Reading a Protein Interface: Mutations in a Three-Helix Contact with an SCP Domain

The surface covered by the binder in these notes is a mostly greasy patch with charges around it. Target residues Pro59, Ala60, Met63 and Met67 lie along one helix, Ile76 and Leu77 on another, and Met84 and Ile86 on a strand. Among them sit the charged side chains of Lys64, Asp68, Arg73 and Lys82, and the chain start, Met1 to Ser3, lies at one edge. The target is an SCP domain-containing protein from Streptomyces, a member of a widespread protein superfamily.

Target sequence: MTSNDLLATAAQRHSADMASRDYFSHTSPDGTDPGDRITAAGYRWSTYGENIAKGQRTPADVMKSWMDSPGHRANILNCSFKEMGIGKQDSGGGPVWTQKFGAR

The binder is a 92-residue helical minibinder. Helices 1, 2 and 4 make the contacts: helix 1 runs past Pro59, Met63, Ile76 and the Met1 edge, helix 2 faces Met67, Arg73 and Leu77, and helix 4 places Trp86 and Leu89 near Pro59 and Ala60.

Starting binder sequence: MSSEELMIKFLDVAQNAYKVLKSAISEEEAKKIINEFLNEFYSKSPEGPSAKEIFKFLEKIKKEYNLSDEQIKKLKEFMFLMKETWLELVKQ

Co-folded model of the target and the binder:
Amino acid sequence: MTSNDLLATAAQRHSADMASRDYFSHTSPDGTDPGDRITAAGYRWSTYGENIAKGQRTPADVMKSWMDSPGHRANILNCSFKEMGIGKQDSGGGPVWTQKFGAR
Amino acid sequence: MSSEELMIKFLDVAQNAYKVLKSAISEEEAKKIINEFLNEFYSKSPEGPSAKEIFKFLEKIKKEYNLSDEQIKKLKEFMFLMKETWLELVKQ
Repeated sequence: MTSNDLLATAAQRHSADMASRDYFSHTSPDGTDPGDRITAAGYRWSTYGENIAKGQRTPADVMKSWMDSPGHRANILNCSFKEMGIGKQDSGGGPVWTQKFGAR
Repeated sequence: MSSEELMIKFLDVAQNAYKVLKSAISEEEAKKIINEFLNEFYSKSPEGPSAKEIFKFLEKIKKEYNLSDEQIKKLKEFMFLMKETWLELVKQ
């Protein structure tokens, strides 16, 4: 698995949007889903996944939280994903994190 | 390395350990082992596993699943790289 700048851009945009519009969901208030966001960033995908988290202050804490959750851990262990990007947005309620996975 | 790069490296190495297991045993068994390893030593531990804990885990799975010396050698390399990467991530 390797870093991808387009996935990172989409991840940062989603974290920023969740922080600025005060929501916490894979789907934005206007109905945009994780696939729409990576497409808008220019990432052409065959498959994708997303993990989000809110409140964890360190990268290790967010990783522990995702690995403790069976659903989030399933994305982490999905070997069909070849690329990843991460976004983090500071917020009054703590940081908002987005992890984007994909394959082309 | 940035924290993002360390997170990606940790997950890449974890997936490589999982791939070694999948090549040796069924995917169901491989998933059970890697889930157990991540849960016991990373999701519930602030510092990850000690070297002693890694050796003990490897001895257990070698016996239980009849893994070869070469398979254990590859798993050991990945699990220690996970440990090193995690310790750097925790310092972030």

The structures and the binding outcomes below are all computed; no laboratory measurement of affinity supports them. The starting binder is the first reference. A mutant replaces it only if predicted to bind more strongly; otherwise its mutations are dropped. At each step, try to guess the outcome from the mutations before reading on.

1. The first mutant carries Y18K and T85I. Tyr18, on helix 1 of the binder, packs against target Cys79; Thr85, on helix 4, has no steady contact with the target. The Y18K, T85I mutant looks like a much worse binder than the reference, by prediction. Lys18 now only grazes target Leu77, and Ile85 still touches nothing steadily. A plausible reason is that a flexible charged chain replaces an aromatic ring that had a packing partner.

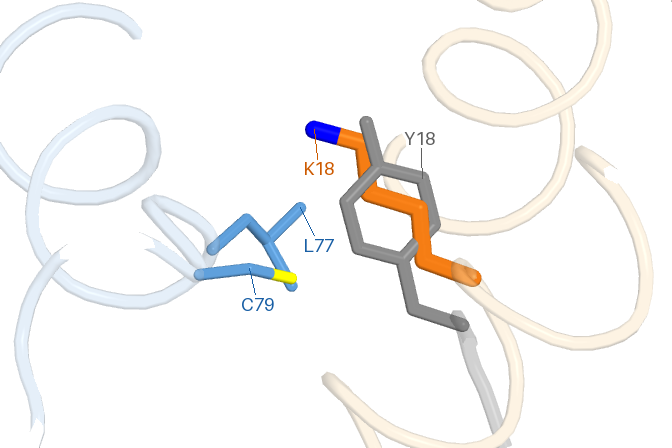
Close-up of Y18K near target Leu77 and Cys79, with the old side chain in gray, the new one in orange and the target's residues in blue. Throughout, dashed lines are the polar contacts of just the one model drawn; the discussion ignores those that don't recur across predictions.

2. The next mutant combines M7L on helix 1 with L38F on helix 2. Met7 packs on target Pro59, Met63 and Ile86, while Leu38 packs on Met67, Arg73 and Leu77. The binder with both mutations is predicted to underperform the reference by a wide margin. Leu7 loses Pro59, and Phe38 shifts to Met63 and Met67, leaving Arg73 and Leu77. Nearby, binder Asn35 also loses its hydrogen bond to Arg73. The larger ring at position 38 may not fit the space Leu38 filled, but the pair cannot be separated here.

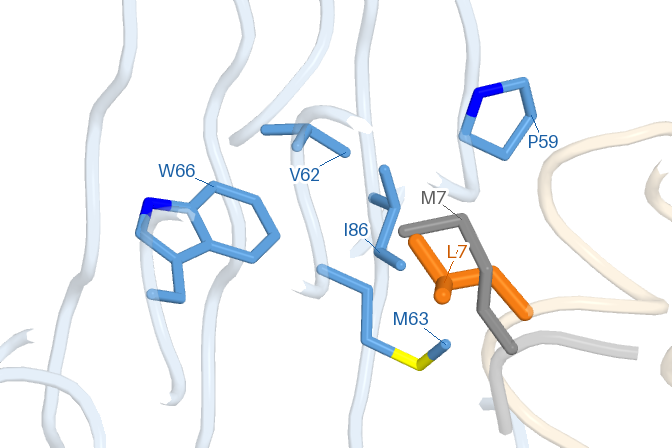
Close-up of M7L with target residues Pro59, Val62, Met63, Trp66 and Ile86.

3. Three mutations come together: K19E, N35D and F78E. Lys19 packs on target Cys79, Asn35 packs on and hydrogen-bonds to Arg73, and Phe78, on helix 4, has no steady contact. With K19E, N35D and F78E introduced, the predicted affinity of the binder for the target holds about steady, so the reference stays. Glu19 keeps the Cys79 contact, and Asp35 forms a salt bridge with Arg73. Opposite charges suit each other there, though any benefit may be offset elsewhere: Tyr18 loses its packing on Cys79.

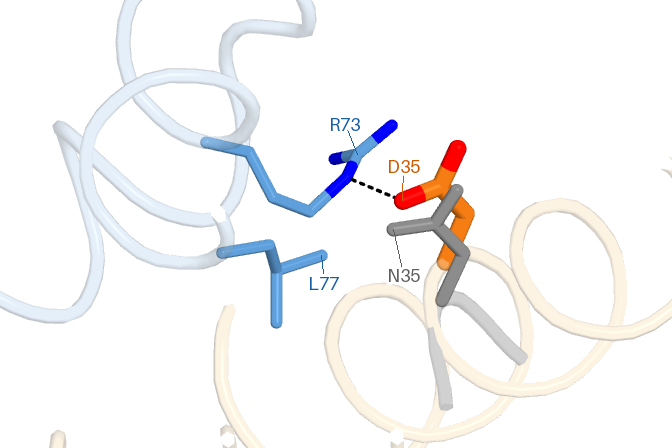
Close-up of N35D with target residues Arg73 and Leu77.

4. This mutant keeps N35D but joins it to Y42F and S43A, all on helix 2. In the reference, Asn35 contacts Arg73, Tyr42 packs on Met67, and Ser43 packs on Met67 and Asp68. Under the N35D, Y42F, S43A mutant, interaction with the target is predicted to be favoured, and all three mutations carry forward into a new reference. Asp35 again pairs with Arg73, Phe42 stays on Met67, and Ala43 adds Lys64 to its contacts. Binder Lys44 also gains a salt bridge with Asp68. Less polar side chains beside Met67 may help, but the three mutations are not isolated from one another.

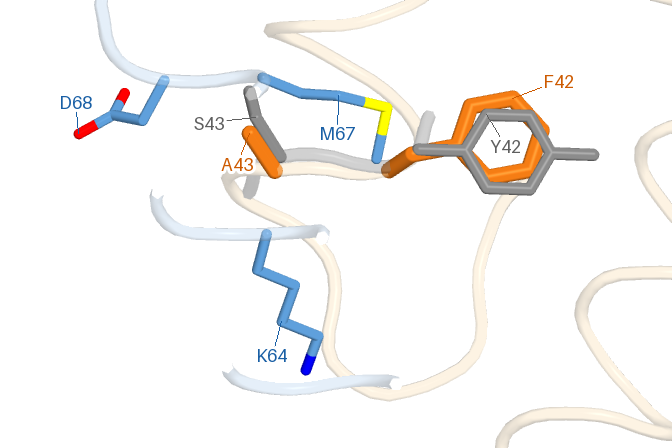
Close-up of Y42F and S43A with target residues Lys64, Met67 and Asp68.

5. Now Q15H on helix 1 is paired with P46W in a loop. Gln15 hydrogen-bonds to the backbone of target Ile76 and Asn78 and packs on Cys79; Pro46 only brushes Lys64. The Q15H, P46W mutant probably binds about as strongly as the reference, which is unchanged. His15 keeps the bond to Ile76, loses the one to Asn78 and adds packing on Leu77. Trp46 reaches Ala60, Asp61 and Lys64. New contacts from the large tryptophan may be balanced by losses on helix 1, where Phe10 and Leu11 both leave Met63.

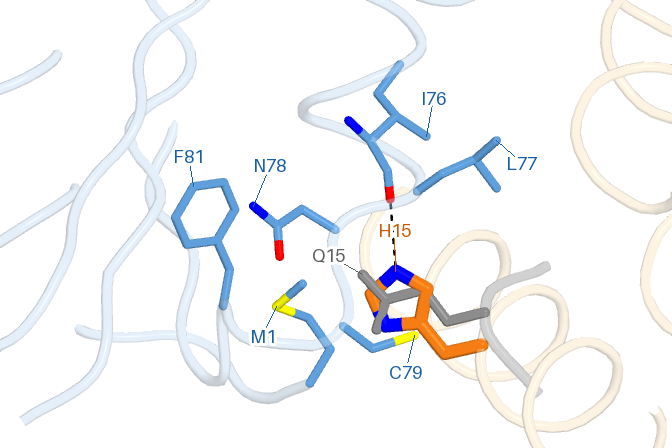
Close-up of Q15H with target residues Met1, Ile76, Leu77, Asn78, Cys79 and Phe81.

6. M7L returns, this time with I34Q on helix 2. Met7 touches Pro59, Met63 and Ile86, and Ile34 packs on Leu77. The M7L, I34Q mutant looks like a far worse binder than the reference in the computed ranking. Leu7 again gives up Pro59, and Gln34 still packs on Leu77. One likely cost is the polar amide, which is less at home against a leucine than an isoleucine is. M7L has now appeared in two mutants with the same result, each time with a partner.

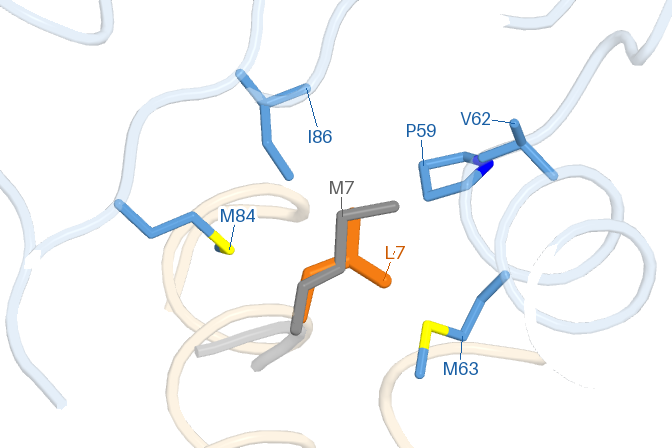
Close-up of M7L with target residues Pro59, Val62, Met63, Met84 and Ile86.

7. Two helix 1 residues are cut back to alanine: E4A and K22A. Glu4 lies loosely against target Ser3, Ala8, Met84, Gly85 and Ile86, and Lys22 only skims Cys79. The binder with E4A and K22A is predicted to underperform the reference. Ala4 is left with a faint touch on Ile86, and Ala22 has no steady contact. Shorter side chains simply cover less of the target, but the lost contacts were weak to begin with, so they explain the result only in part.

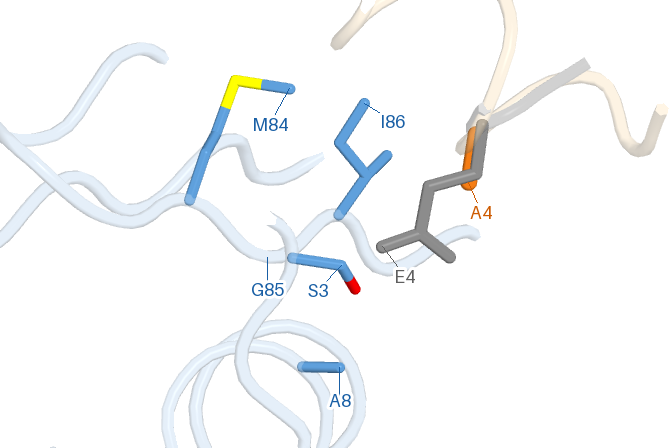
Close-up of E4A with target residues Ser3, Ala8, Met84, Gly85 and Ile86.

8. Next come L38E on helix 2 and L89V on helix 4. Leu38 packs on Met67, Arg73 and Leu77; Leu89 packs on Pro59 and Ala60. With L38E and L89V introduced, the predicted affinity of the binder for the target falls sharply. Glu38 stays near Met67 and Arg73 but loses Leu77, and it sits close to Asp68, which has the same charge. Val89 keeps Ala60 and loses Pro59. Placing a negative charge in a greasy contact beside an aspartate is a likely contributor, though L89V may add to the loss.

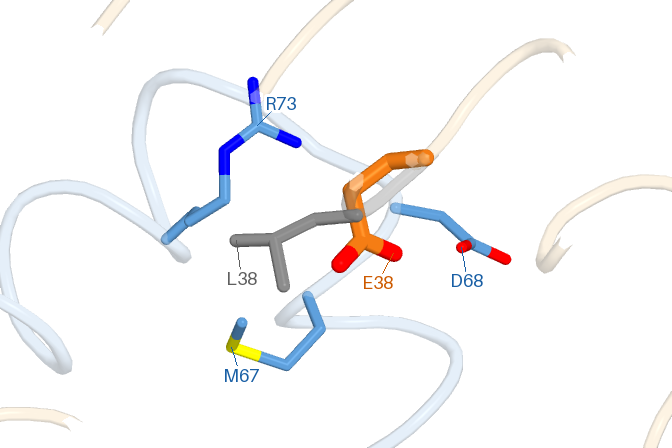
Close-up of L38E with target residues Met67, Asp68 and Arg73, the old binder laid onto the new pose.

9. Helix 1 now takes I8T and K19Y. Ile8 packs on target Thr2, Ser3 and Met84; Lys19 packs on Cys79, with the like charge of Lys82 close by. Under the I8T, K19Y mutant, interaction with the target is predicted to be disfavoured. Thr8 hydrogen-bonds to Ser3 and touches Met1 and Thr2, but no longer packs on Met84. Tyr19 finds no steady contact. The new hydrogen bond may not repay the lost greasy packing, while removing the lysine near Lys82 brings no visible rescue.

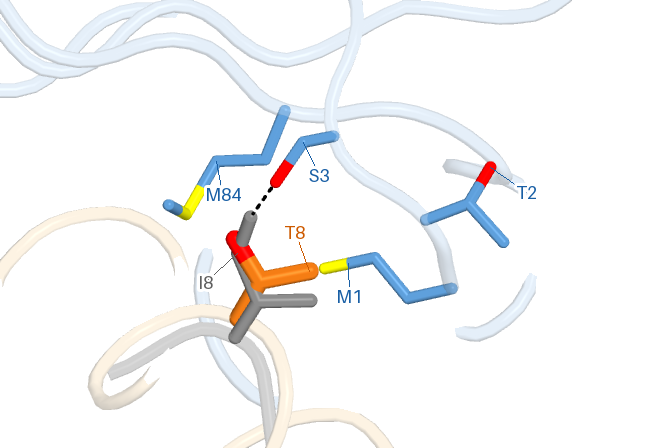
Close-up of I8T with target residues Met1, Thr2, Ser3 and Met84.

10. This mutant pairs D12E with Q15L, one helical turn apart on helix 1. Asp12 hydrogen-bonds to the backbone of Met1, and Gln15 to the backbone of Ile76 and Asn78. The D12E, Q15L mutant probably binds much less strongly than the reference. Glu12 keeps its charge yet hardly meets Met1, and Leu15 packs on Leu77 and Cys79 without any hydrogen bond. The likely cost is that backbone groups on the target lose their polar partners, although the two positions cannot be told apart.

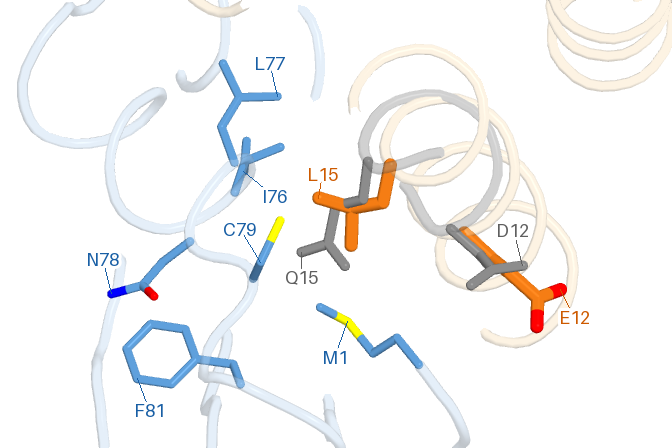
Close-up of D12E and Q15L with target residues Met1, Ile76, Leu77, Asn78, Cys79 and Phe81.

11. K22L on helix 1 is combined with A43N on helix 2. Lys22 scarcely reaches Cys79, whereas Ala43 packs on Lys64, Met67 and Asp68. The K22L, A43N mutant looks like a far worse binder than the reference, again by prediction. Leu22 has no steady contact, and Asn43 loses Met67 and only lightly meets Lys64 and Asp68. A bulkier, polar side chain may disturb the close packing here; Phe10 also loses Met67, and Asp35 no longer packs on Arg73.

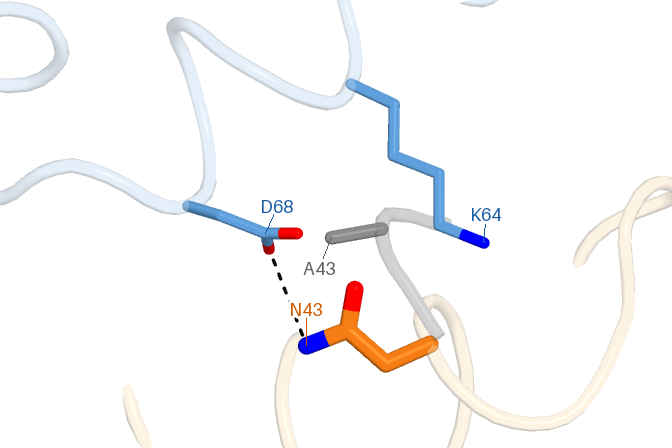
Close-up of A43N with target residues Lys64 and Asp68, the old binder laid onto the new pose.

12. M7W and Q15N change helix 1 in two places. Met7 packs on Pro59, Met63 and Ile86; Gln15 makes its two backbone hydrogen bonds and packs on Cys79. The binder with M7W and Q15N is predicted to underperform the reference heavily. Trp7 touches more of the target than Met7 did, adding Val62, Trp66 and Met84, so contact count is a poor guide here. Asn15 keeps only Cys79. Its shorter side chain may no longer reach the Ile76 and Asn78 backbone, though the tryptophan could also carry a cost that the contacts do not show.

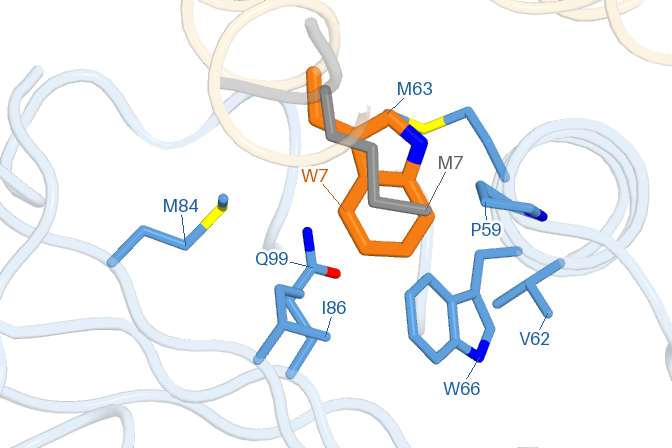
Close-up of M7W with target residues Pro59, Val62, Met63, Trp66, Met84, Ile86 and Gln99.

13. The mutations are K44Y, at the end of helix 2, and L89N on helix 4. Lys44 forms a salt bridge with Asp68, and Leu89 packs on Pro59 and Ala60. With K44Y and L89N introduced, the predicted affinity of the binder for the target falls by a large amount. Tyr44 has no steady contact, and Asn89 touches only Ala60. The mutant gives up both a charge pair and a greasy contact, and either loss could matter.

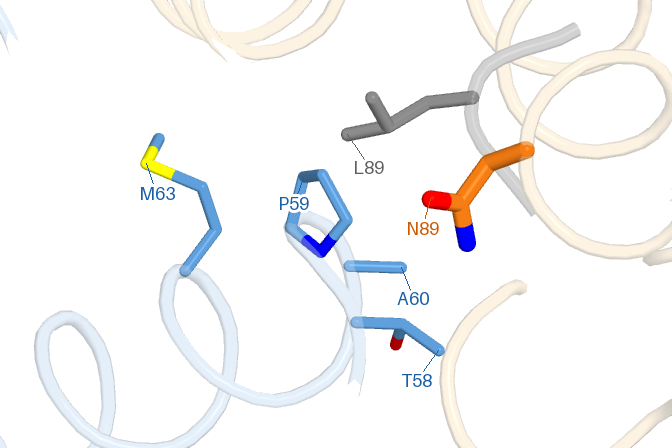
Close-up of L89N with target residues Thr58, Pro59, Ala60 and Met63.

14. Helix 2 receives I34W and K44R. Ile34 packs on Leu77, and Lys44 pairs with Asp68. Under the I34W, K44R mutant, interaction with the target is expected to be disfavoured. Yet Trp34 still packs on Leu77, and Arg44 preserves the salt bridge. The one recorded loss is on helix 1, where Tyr18 leaves Cys79. The contacts do not really account for this result; the bulk of tryptophan is only a possible cause.

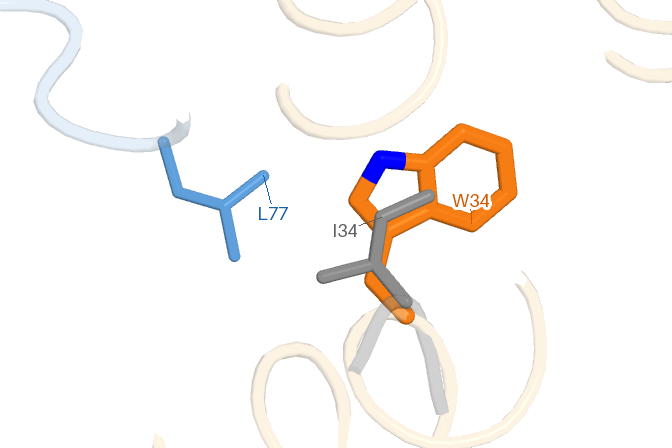
Close-up of I34W with target residue Leu77.

15. D12N on helix 1 goes with F42M on helix 2. Asp12 hydrogen-bonds to the Met1 backbone, and Phe42 packs on Met67. The D12N, F42M mutant probably binds about as strongly as the reference, so neither mutation is kept. Asn12 retains the hydrogen bond and also packs on Met1; Met42 holds Met67 and adds Lys64. Both replacements preserve the main character of the old contact, polar in one case and greasy in the other, which fits a level outcome.

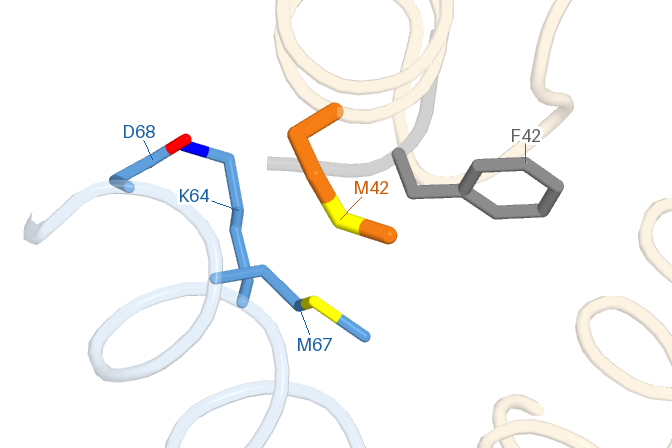
Close-up of F42M with target residues Lys64, Met67 and Asp68.

16. The pair here is L11V on helix 1 and N39L on helix 2. Leu11 packs on Met63, Ile76 and Met84, while Asn39 hydrogen-bonds to Asp68. The L11V, N39L mutant looks like a better binder than the reference by prediction, and both mutations carry forward into the new reference. Val11 exchanges Met63 for Met1, and Leu39 packs on Asp68 and Arg73 in place of the hydrogen bond. Elsewhere, Glu4 gains a hydrogen bond to the backbone of Ile86. Greasy cover from Leu39 may outweigh the polar contact it replaces, but the two mutations are not tested apart.

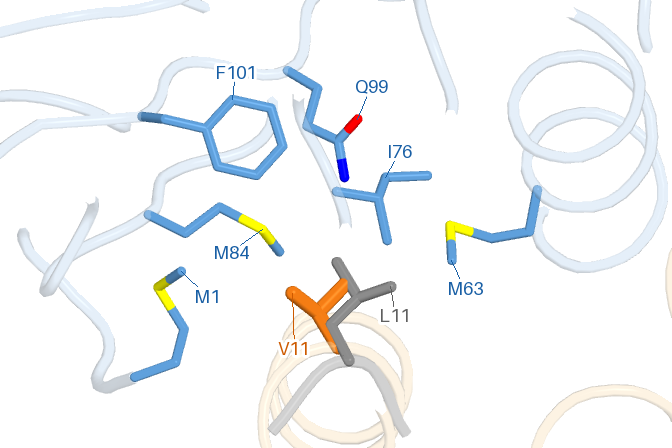
Close-up of L11V with target residues Met1, Met63, Ile76, Met84, Gln99 and Phe101.

17. Three mutations join: S3I and Q15W on helix 1, and L39A on helix 2. Ser3 packs on Pro59, Gln15 bonds to the Ile76 and Asn78 backbone, and Leu39 packs on Asp68 and Arg73. The binder with S3I, Q15W and L39A is predicted to underperform the reference by a wide margin. Ile3 stays on Pro59. Trp15 keeps the Ile76 bond and packs on Met1, Leu77, Asn78 and Cys79, but loses the Asn78 bond. Ala39 barely meets Arg73. Lost cover at position 39 and excess bulk at position 15 are both plausible causes.

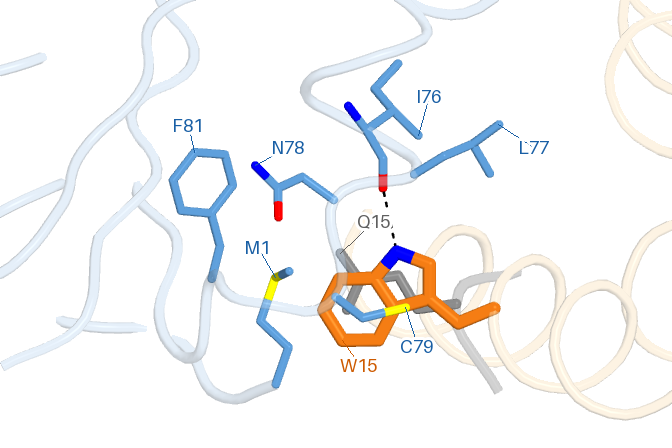
Close-up of Q15W with target residues Met1, Ile76, Leu77, Asn78, Cys79 and Phe81.

The overall best is therefore the mutant from paragraph 16, which carries L11V, N35D, N39L, Y42F and S43A relative to the start. It is predicted to bind far more strongly than the starting binder.

Final binder sequence: MSSEELMIKFVDVAQNAYKVLKSAISEEEAKKIIDEFLLEFFAKSPEGPSAKEIFKFLEKIKKEYNLSDEQIKKLKEFMFLMKETWLELVKQ

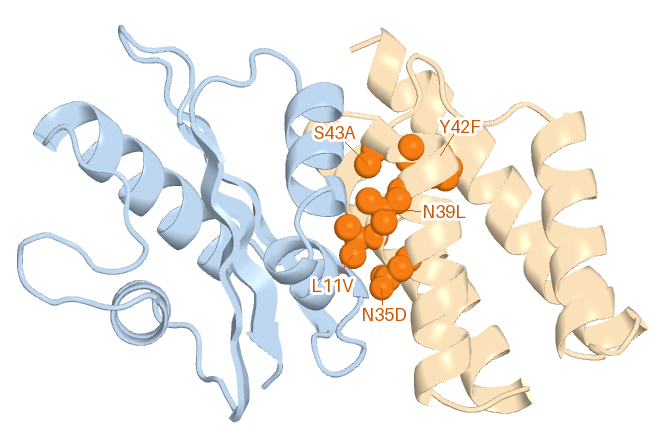
The whole final complex, with the target in pale blue, the binder in pale orange and the side chains that differ from the start as orange spheres.

What does this target want from a binder? The predictions favor a greasy core with a few well-placed polar contacts. On helix 1, Met7 suits Pro59, Met63 and Ile86: leucine and tryptophan both appear only in mutants that fall far behind, though always with partners. Ile8, Val11 and Tyr18 supply further nonpolar or aromatic cover. On helix 2, keep Ile34 and Leu38 facing Leu77, and Leu39 over Asp68 and Arg73. Position 42 needs a greasy side chain, and both phenylalanine and methionine serve. Position 43 seems to want a small one. On helix 4, Leu89 covers Pro59 and Ala60 more fully than valine or asparagine does.

The polar positions are more exacting. Gln15 reaches two backbone sites; histidine is tolerated in its one test, whereas leucine, asparagine and tryptophan all accompany large predicted losses. Position 12 needs to reach the Met1 backbone, which aspartate and asparagine both do and the longer glutamate does not. Asp35 matches Arg73, and a positive charge at position 44 matches Asp68, though keeping that pair did not rescue the arginine mutant.

Avoid a negative charge at position 38, beside Asp68, and avoid adding bulk merely to gain contacts. Since nearly all these mutations were tested in company, treat each rule as a lead to test singly, not a settled fact.